An aspartate on a helix of the target, a methyltransferase type 11 domain-containing protein from Alphaproteobacteria, marks the site studied here: the backbone of a nanobody's CDR2 loop gathers around it in a run of hydrogen bonds. All structures and binding outcomes that follow are computed, not measured.

Target sequence: MTRIWVGSDGATIYSETTVLADRTGGWLVRAGMNRGNARLNGYALDQVHLVPVDRAVEVGFGGAVLLPQLIREAAFVCGVDRSQDVVNAASHRFADAVRVGRAEFRTGLVEDLPLPDSTFDKALSVHTVYFWQSLRAGSAELHRVLKPGGRVVLGFLPKAHMDRMNMPADIFTPREPDEVIAALREAGFSDPEVRRPSTETAWLVVTGTRR

Starting nanobody: EVQLVESGGGVVQPGGSLRLSCAASGFTLSSYRMYWYRQAAGIERELIASIGRFGSAYYVDSVKGRFTISRDNSENTMYLQMNSLRAEDTGLYYCARAGDGFGGGPPRAGTGYLYWGQGTLVTVSS

A model of the two together, with the target as the first chain:
């Protein structure tokens, strides 16, 4: 499953595998991106620290790469994506889980989640911070929907690495890890921190806990 | 068939160490989040540690710094190294695997949450 991004025009659709297509250098970059995306997805999920009783939300789930594992490991999973087409596709693919009340999919923006206060134990978003209109607003919404003690995990490629990829500037806003941490702290998350498997890993996650 | 077999429990003095093993068969251990739980007499099972598919470890506060979860994928085995043991660590220790979930029909084992081993007893006493 490939995560899908929508352009600033609302009609152009990007995928993880097609954003960096370039015939001369793109094969190695695409291969590295594909391996890095799979490792980032898995690492981010590991960092959520799921337990079987958790209610989890994934924001910007796109091609639903993480949803099968979330549904396997958590008691309940809500997926939120800005694209109605993405939401419809997930509702169809996971219809059994939806029918029995183990999953739910909703259309929404991270800055205005269609979810109640203090409902979730864990929140996860991977490769989405580049598309948030406001880190402050999105972080506040993630804090709002999490229960006290709840945990957020945000996985992304930091600005230093993303700038070298020549991404479309009208679509992607590269983010420094420190500004994501500051937004989480301002929203009320305690001890937000950066995690990565090694210093040579290009991507990272930022984690935080709602007190 | 999914099987988890714990071993390594025993009697140890306070401040001592034990290493528990969880041998897995019927599945690839590194494809699932794995857990250690413990159960003291008269109390429900409690989570103490977990290890994710990519090796990230999580510990509850009561064991953090004293216990280390690990795995050896070539032996399909998970471990719990327990140091600085206390009397309150006495109990039956279980390993567990994440369930299979929905989307493809459930296996018969477990009602959609965890698969459990039989447990191994740890007694911390002088």
């Amino acid at each position: 499953m490939t995560r899908i991004w929508v352009g600033s025009d609302g009609a152009t659709i990007y995928s993880e595998t097609t954003v960096l297509a370039d015939r001369t250098g793109g094969w190695l970059v695409r291969a590295g991106m594909n391996r890095g995306n799979a490792r980032l997805n898995g690492y981010a999920l590991d960092q959520v620290h799921l337990v079987p009783v958790d209610r989890a939300v994934e924001v910007g789930f796109g091609g639903a790469v993480l949803l099968p594992q979330l549904i396997r490991e958590a008691a309940f999973v809500c997926g939120v994506d800005r694209s109605q087409d993405v939401v419809n596709a997930a509702s169809h693919r996971f219809a059994d889980a939806v029918r029995v009340g183990r999953a739910e999919f909703r259309t929404g923006l991270v800055e205005d989640l269609p979810l109640p206060d203090s409902t979730f134990d864990k929140a996860l978003s991977v490769h989405t911070v580049y598309f948030w209109q406001s880190l402050r607003a999105g972080s506040a919404e993630l804090h709002r929907v999490l229960k006290p003690g709840g945990r957020v995990v945000l996985g992304f490629l930091p600005k230093a690495h993303m700038d070298r990829m020549n991404m479309p500037a009208d679509i992607f806003t590269p983010r420094e890890p420190d500004e994501v941490i500051a937004a989480l702290r301002e929203a009320g998350f305690s001890d937000p921190e950066v995690r990565r498997p090694s210093t040579e890993t290009a991507w990272l996650v930022v984690t935080g806990t709602r007190r | 068939e999914v099987q988890l077999v714990e071993s390594g429990g025993g009697v140890v003095q306070p401040g001592g160490s034990l290493r528990l093993s969880c041998a897995a068969s019927g599945f690839t251990l590194s494809s699932y989040r794995m857990y250690w739980y413990r159960q003291a007499a008269g109390i429900e099972r409690e989570l103490i540690a977990s290890i994710g598919r990519f090796g990230s470890a999580y510990y509850v506060d009561s064991v953090k710094g004293r216990f280390t979860i690990s795995r050896d994928n070539s032996e399909n085995t998970m471990y719990l190294q327990m140091n600085s043991l206390r009397a309150e660590d006495t109990g039956l220790y279980y390993c567990a695997r994440a369930g299979d979930g929905f989307g493809g029909g459930p296996p018969r084992a477990g009602t959609g949450y965890l698969y459990w081993g039989q447990g191994t007893l740890v007694t911390v006493s002088s």

Numbering is sequential along each chain, with no antibody scheme applied. The aspartate is target D46, met by binder residues 53 to 56. Nearby, binder R33 forms a salt bridge with target E73, binder Y35 rests on target V51 and P52, and binder F102 lies against target A97, V100 and R102. Each variant is made from, and compared with, the best design so far, called the reference.

## Position 53

The variant with R to E at position 53, in CDR2, is predicted to be affinity-enhancing and becomes the reference. The backbone hydrogen bond to target D46 survives, while simple packing against target Q69 gives way to a hydrogen bond. That bond may outweigh the cost of placing a carboxylate near target E73, although the pose also shifts.

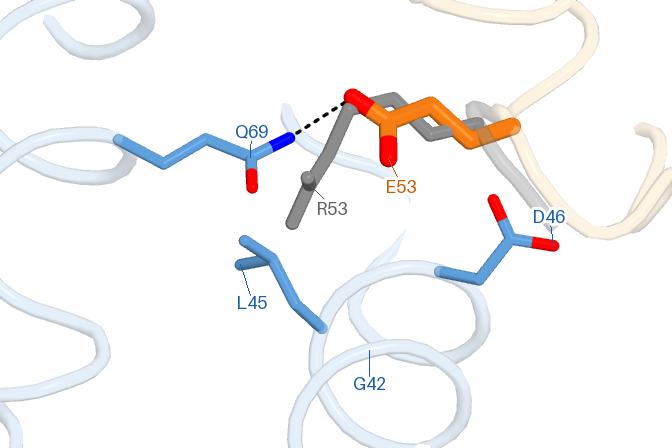
R to E at position 53, with the old side chain gray, the new one orange, and target G42, L45, D46 and Q69 blue. The close-ups each come from a single predicted structure, whose polar contacts are dashed; the text goes by what most predictions agree on, which may be fewer bonds.

## Position 57

With A to T at position 57, the binder is expected to grip the target about as tightly, so the reference stands. Both side chains at this CDR2 position only graze target H49, and the added hydroxyl finds no partner on the target.

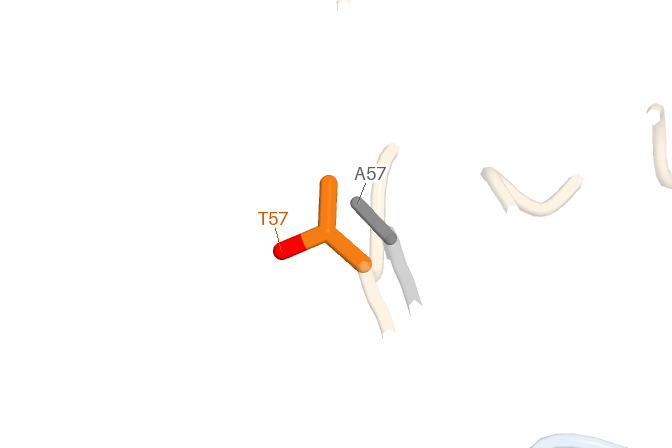
A to T at position 57, with no target residue near enough to draw.

## Positions 35 and 100

The model suggests that Y to R at position 35, with D to I at position 100, leaves affinity far lower than before. In the reference, Y35 of CDR1 covers target V51 and P52, whereas D100 of CDR3 merely brushes target R72. The variant cannot be placed reliably. Putting a charge on that nonpolar patch is a plausible cause, but neither mutation is tested alone.

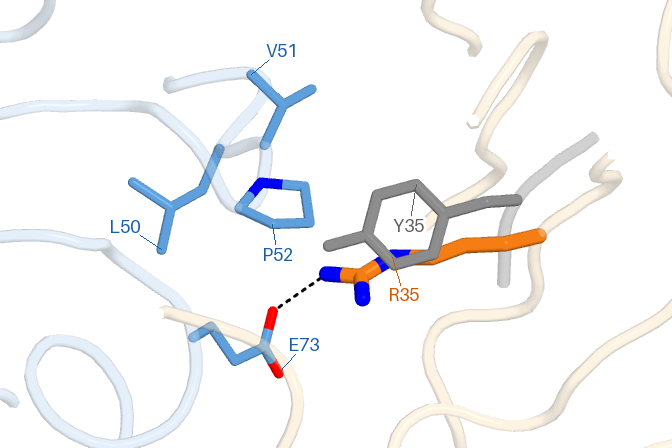
Y to R at position 35, with target L50, V51, P52 and E73.

## Positions 52 and 98

Combining G to E at position 52 with A to N at position 98 gives a variant predicted to bind far less strongly than the reference. G52 of CDR2 lies just within reach of target D46, and A98 of CDR3 sits against target E73. No dependable pose emerges. Either larger side chain could crowd the interface, and the glutamate could also repel the target's aspartate.

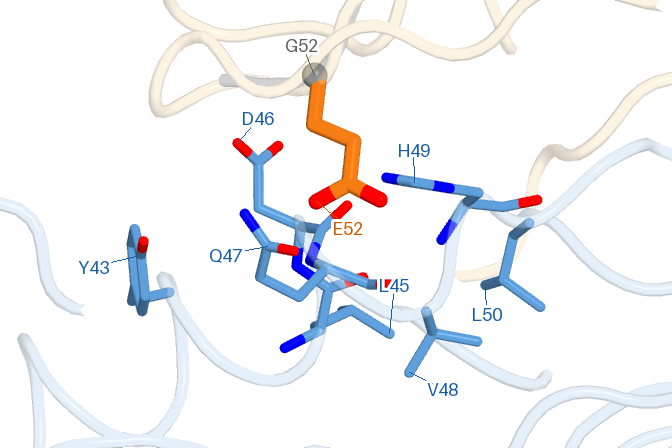
G to E at position 52, laid onto the earlier pose, with target Y43 and L45 through L50.

## Position 52

The mutation G to P at position 52 sharply reduces computed affinity. The glycine makes only marginal contact with target D46, yet proline leaves the binder without a convincing pose. Glycine's small size or backbone freedom probably lets the following CDR2 residues wrap around the aspartate.

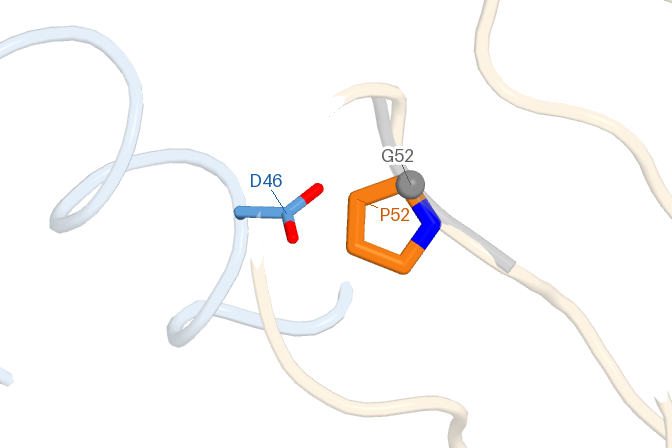
G to P at position 52, laid onto the earlier pose beside target D46.

## Positions 33 and 52

R to L at position 33, together with G to N at position 52, yields what is modelled as a much worse binder. In the reference, R33 of CDR1 leans on target H49 and engages target D46 through both a salt bridge and a hydrogen bond to its backbone. The variant has no trustworthy pose. Leucine cannot supply those polar bonds, but losing the glycine might suffice to explain the result.

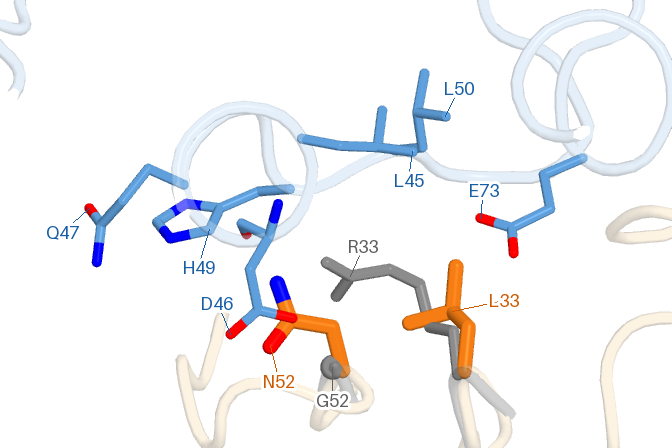
R to L at position 33 and G to N at position 52, laid onto the earlier pose near target D46, H49 and E73.

## Positions 103 and 110

The CDR3 variant with G to P at position 103 and G to M at position 110 is predicted to enhance affinity, and both mutations are carried forward. Neither glycine touches the target consistently. M110 now nestles against target P52, A75 and R102, while P103 skims that same arginine. Binder R33 also gains a hydrogen bond to the backbone of target L45. Methionine plausibly fills unused surface and proline may stiffen the loop, though their contributions cannot be separated.

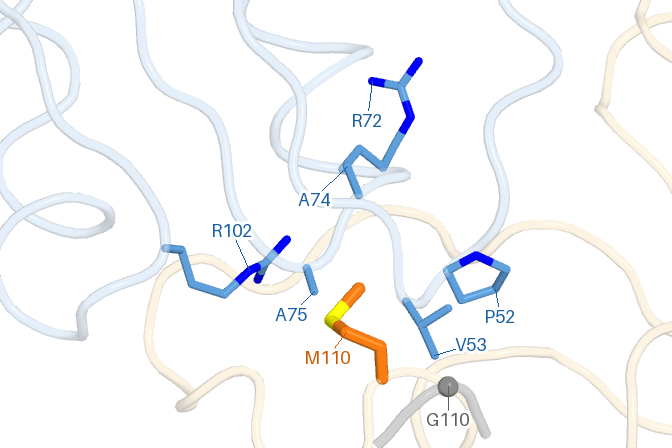
G to M at position 110, with target P52, V53, R72, A74, A75 and R102.

## Position 54

With F to L at position 54, the binder is expected to grip the target far less tightly. This CDR2 phenylalanine lies against target G42, Y43 and D46, and its backbone bonds to the aspartate. Leucine gives no reliable pose, so hydrophobicity alone appears insufficient. A flat ring probably suits the helix surface left open by the target's glycine.

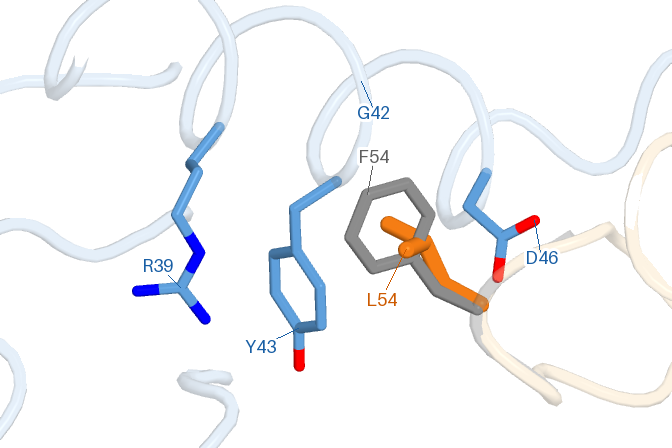
F to L at position 54, laid onto the earlier pose, with target R39, G42, Y43 and D46.

## Positions 53 and 101

The model suggests that E to N at position 53, with G to W at position 101, leaves affinity lower than before. In CDR3, a faint contact with target R72 is replaced by tryptophan packing against target I71, A97, V100 and R102. N53 keeps the backbone bond to target D46 but lacks the bond to Q69. The pose shifts: binder Y35 gains a bond to the backbone of target L50, binder R33 loses target L45 and E73, and binder P107 leaves target A75. The new contacts apparently do not repay those lost.

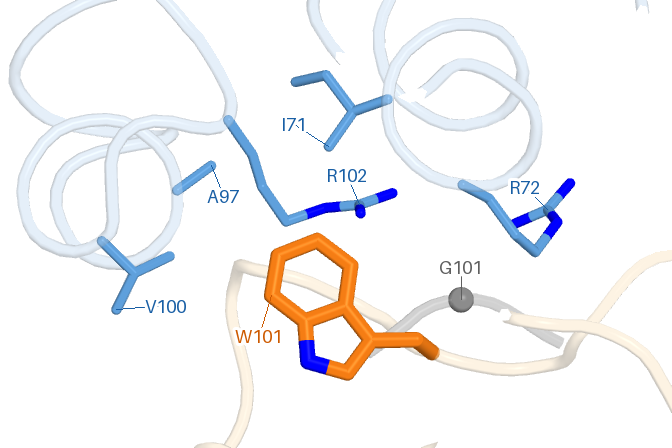
G to W at position 101, with target I71, R72, A97, V100 and R102.

## Positions 33 and 54

The variant with R to Y at position 33 and F to H at position 54 is predicted to bind much less strongly than the reference. Its placement is uncertain. Tyrosine cannot reproduce the arginine's salt bridge with target E73, and histidine offers target G42 and Y43 a smaller, more polar ring. Either change could be responsible.

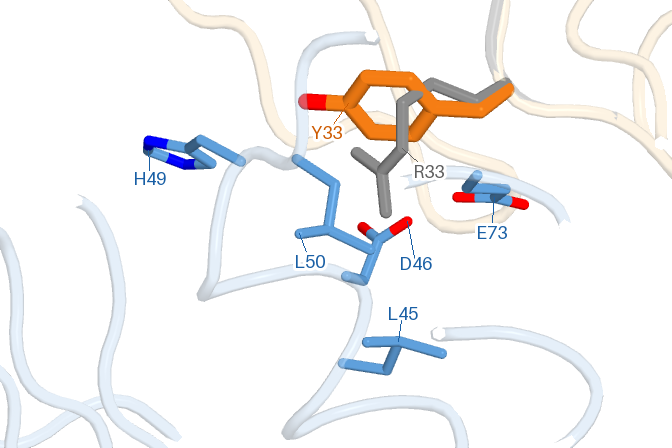
R to Y at position 33, laid onto the earlier pose, with target L45, D46, H49, L50 and E73.

## Positions 101 and 111

Together, G to K at position 101 and T to I at position 111 enhance computed affinity, and this CDR3 variant becomes the reference. The lysine, like the glycine, hardly meets target R72. The isoleucine keeps a light contact with target P52 and extends it to V53. A nonpolar side chain may suit that patch, but such small changes do not clearly explain the gain.

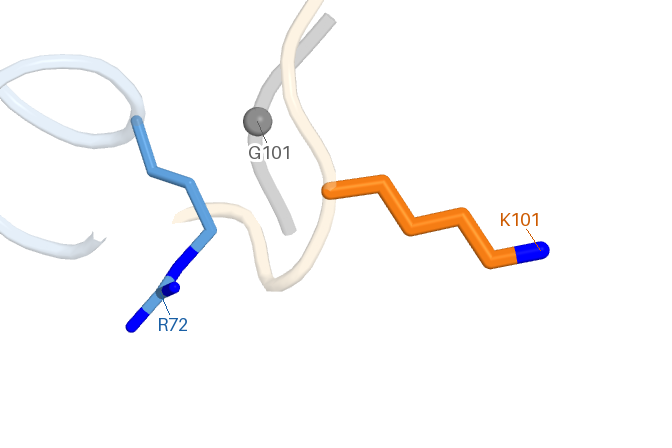
G to K at position 101, beside target R72.

## Positions 58 and 101

Y to L at position 58, with K to Q at position 101, gives what is modelled as a worse binder. Leucine in CDR2 still rests on target H49, and glutamine still grazes target R72. The differences lie elsewhere: binder E53 loses its bond to target Q69, along with its proximity to E73, and binder G55 loses its backbone bond to target D46. The tyrosine may help seat CDR2, although its role is not isolated.

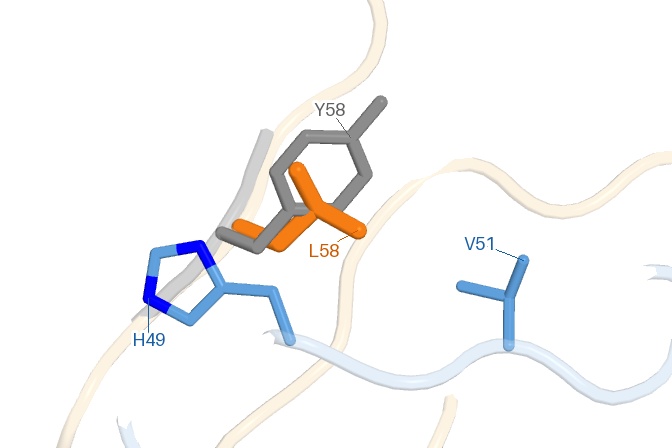
Y to L at position 58, with target H49 and V51.

## Positions 33 and 102

The variant with R to Y at position 33 and F to R at position 102 is predicted to be strongly affinity-lowering. In the reference, R33 engages target L45, L50 and E73, while F102 of CDR3 fits against target I71, D96, A97 and R102. No credible pose remains. The pair removes a salt-bridging charge and adds one beside a target arginine, either of which could destabilize the complex.

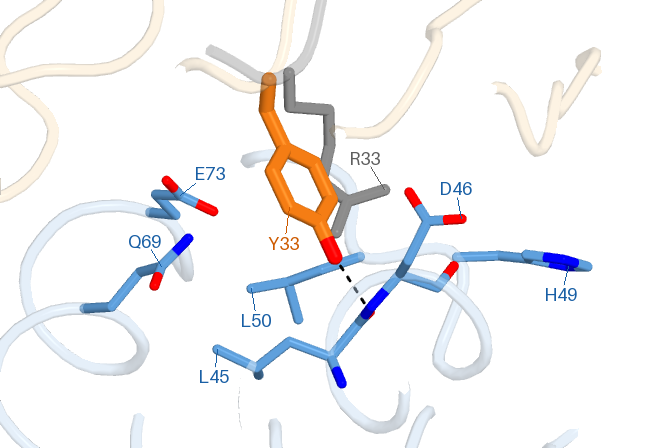
R to Y at position 33, with target L45, D46, H49, L50, Q69 and E73.

## Positions 56 and 104

With S to D at position 56 and G to Q at position 104, the binder is expected to grip less tightly. D56 in CDR2 retains serine's hydrogen bonds to target D46, Q47 and H49 and adds a salt bridge to R195, but no longer packs against D46. In CDR3, Q104 firms up a slight contact with target V100. Binder P107 and I111 settle on target V53, while P107 leaves target R102 and binder G55 loses its bond to target D46. An acid so near the target's aspartate may disturb CDR2 enough to outweigh the additions.

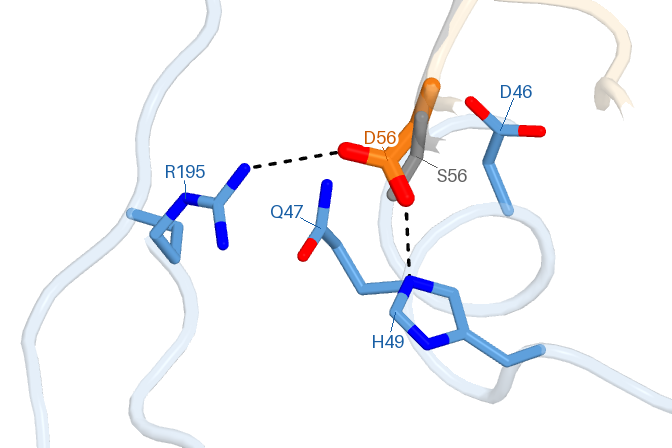
S to D at position 56, with target D46, Q47, H49 and R195.

## Position 99

The model suggests that G to S at position 99 leaves affinity about where it was, and the reference is retained. This CDR3 serine brushes target E73 as well as the R72 that glycine reaches, while binder P103 loses its packing against target R102. These minor changes may offset each other.

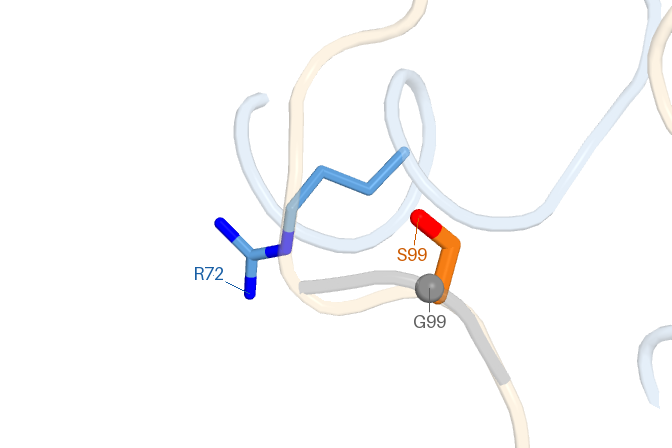
G to S at position 99, beside target R72.

## What the predictions favor

The best design carries R to E at position 53, G to K at 101, G to P at 103, G to M at 110 and T to I at 111. It is predicted to bind far better than the starting nanobody, with moderate confidence in the modelled interface.

Final sequence: EVQLVESGGGVVQPGGSLRLSCAASGFTLSSYRMYWYRQAAGIERELIASIGEFGSAYYVDSVKGRFTISRDNSENTMYLQMNSLRAEDTGLYYCARAGDKFPGGPPRAMIGYLYWGQGTLVTVSS

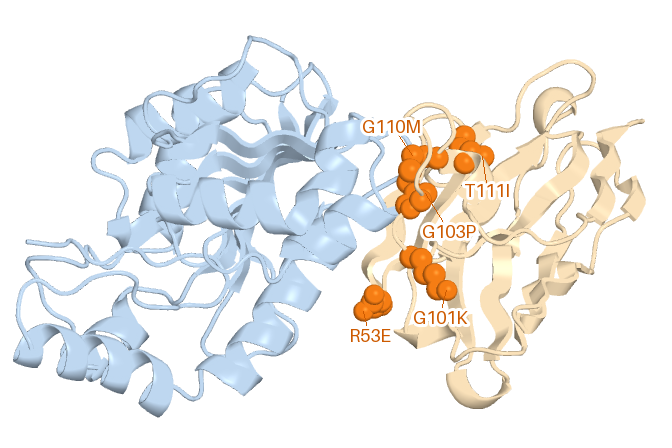
The final complex, with the target pale blue, the binder pale orange and side chains that differ from the start as orange spheres.

The predictions favor a CDR2 whose backbone bonds to target D46, with glycine at 52, glutamate at 53 reaching target Q69, phenylalanine at 54 against the helix, and probably serine at 56 and tyrosine at 58. Paired mutations suggest, less directly, keeping arginine at 33 for target E73 and aromatic rings at 35 and 102 for the patches around target P52 and A97. In CDR3, they favor proline at 103 together with a nonpolar methionine at 110, and lysine at 101 together with isoleucine at 111.

Positions 57 and 99 tolerate the small changes tried. The predictions argue against replacing binder G52 or F54, removing the charge at 33, or exchanging the interface's aromatic rings for arginine. They also disfavor extra CDR3 packing when it comes with the loss of polar bonds made by CDR1 or CDR2.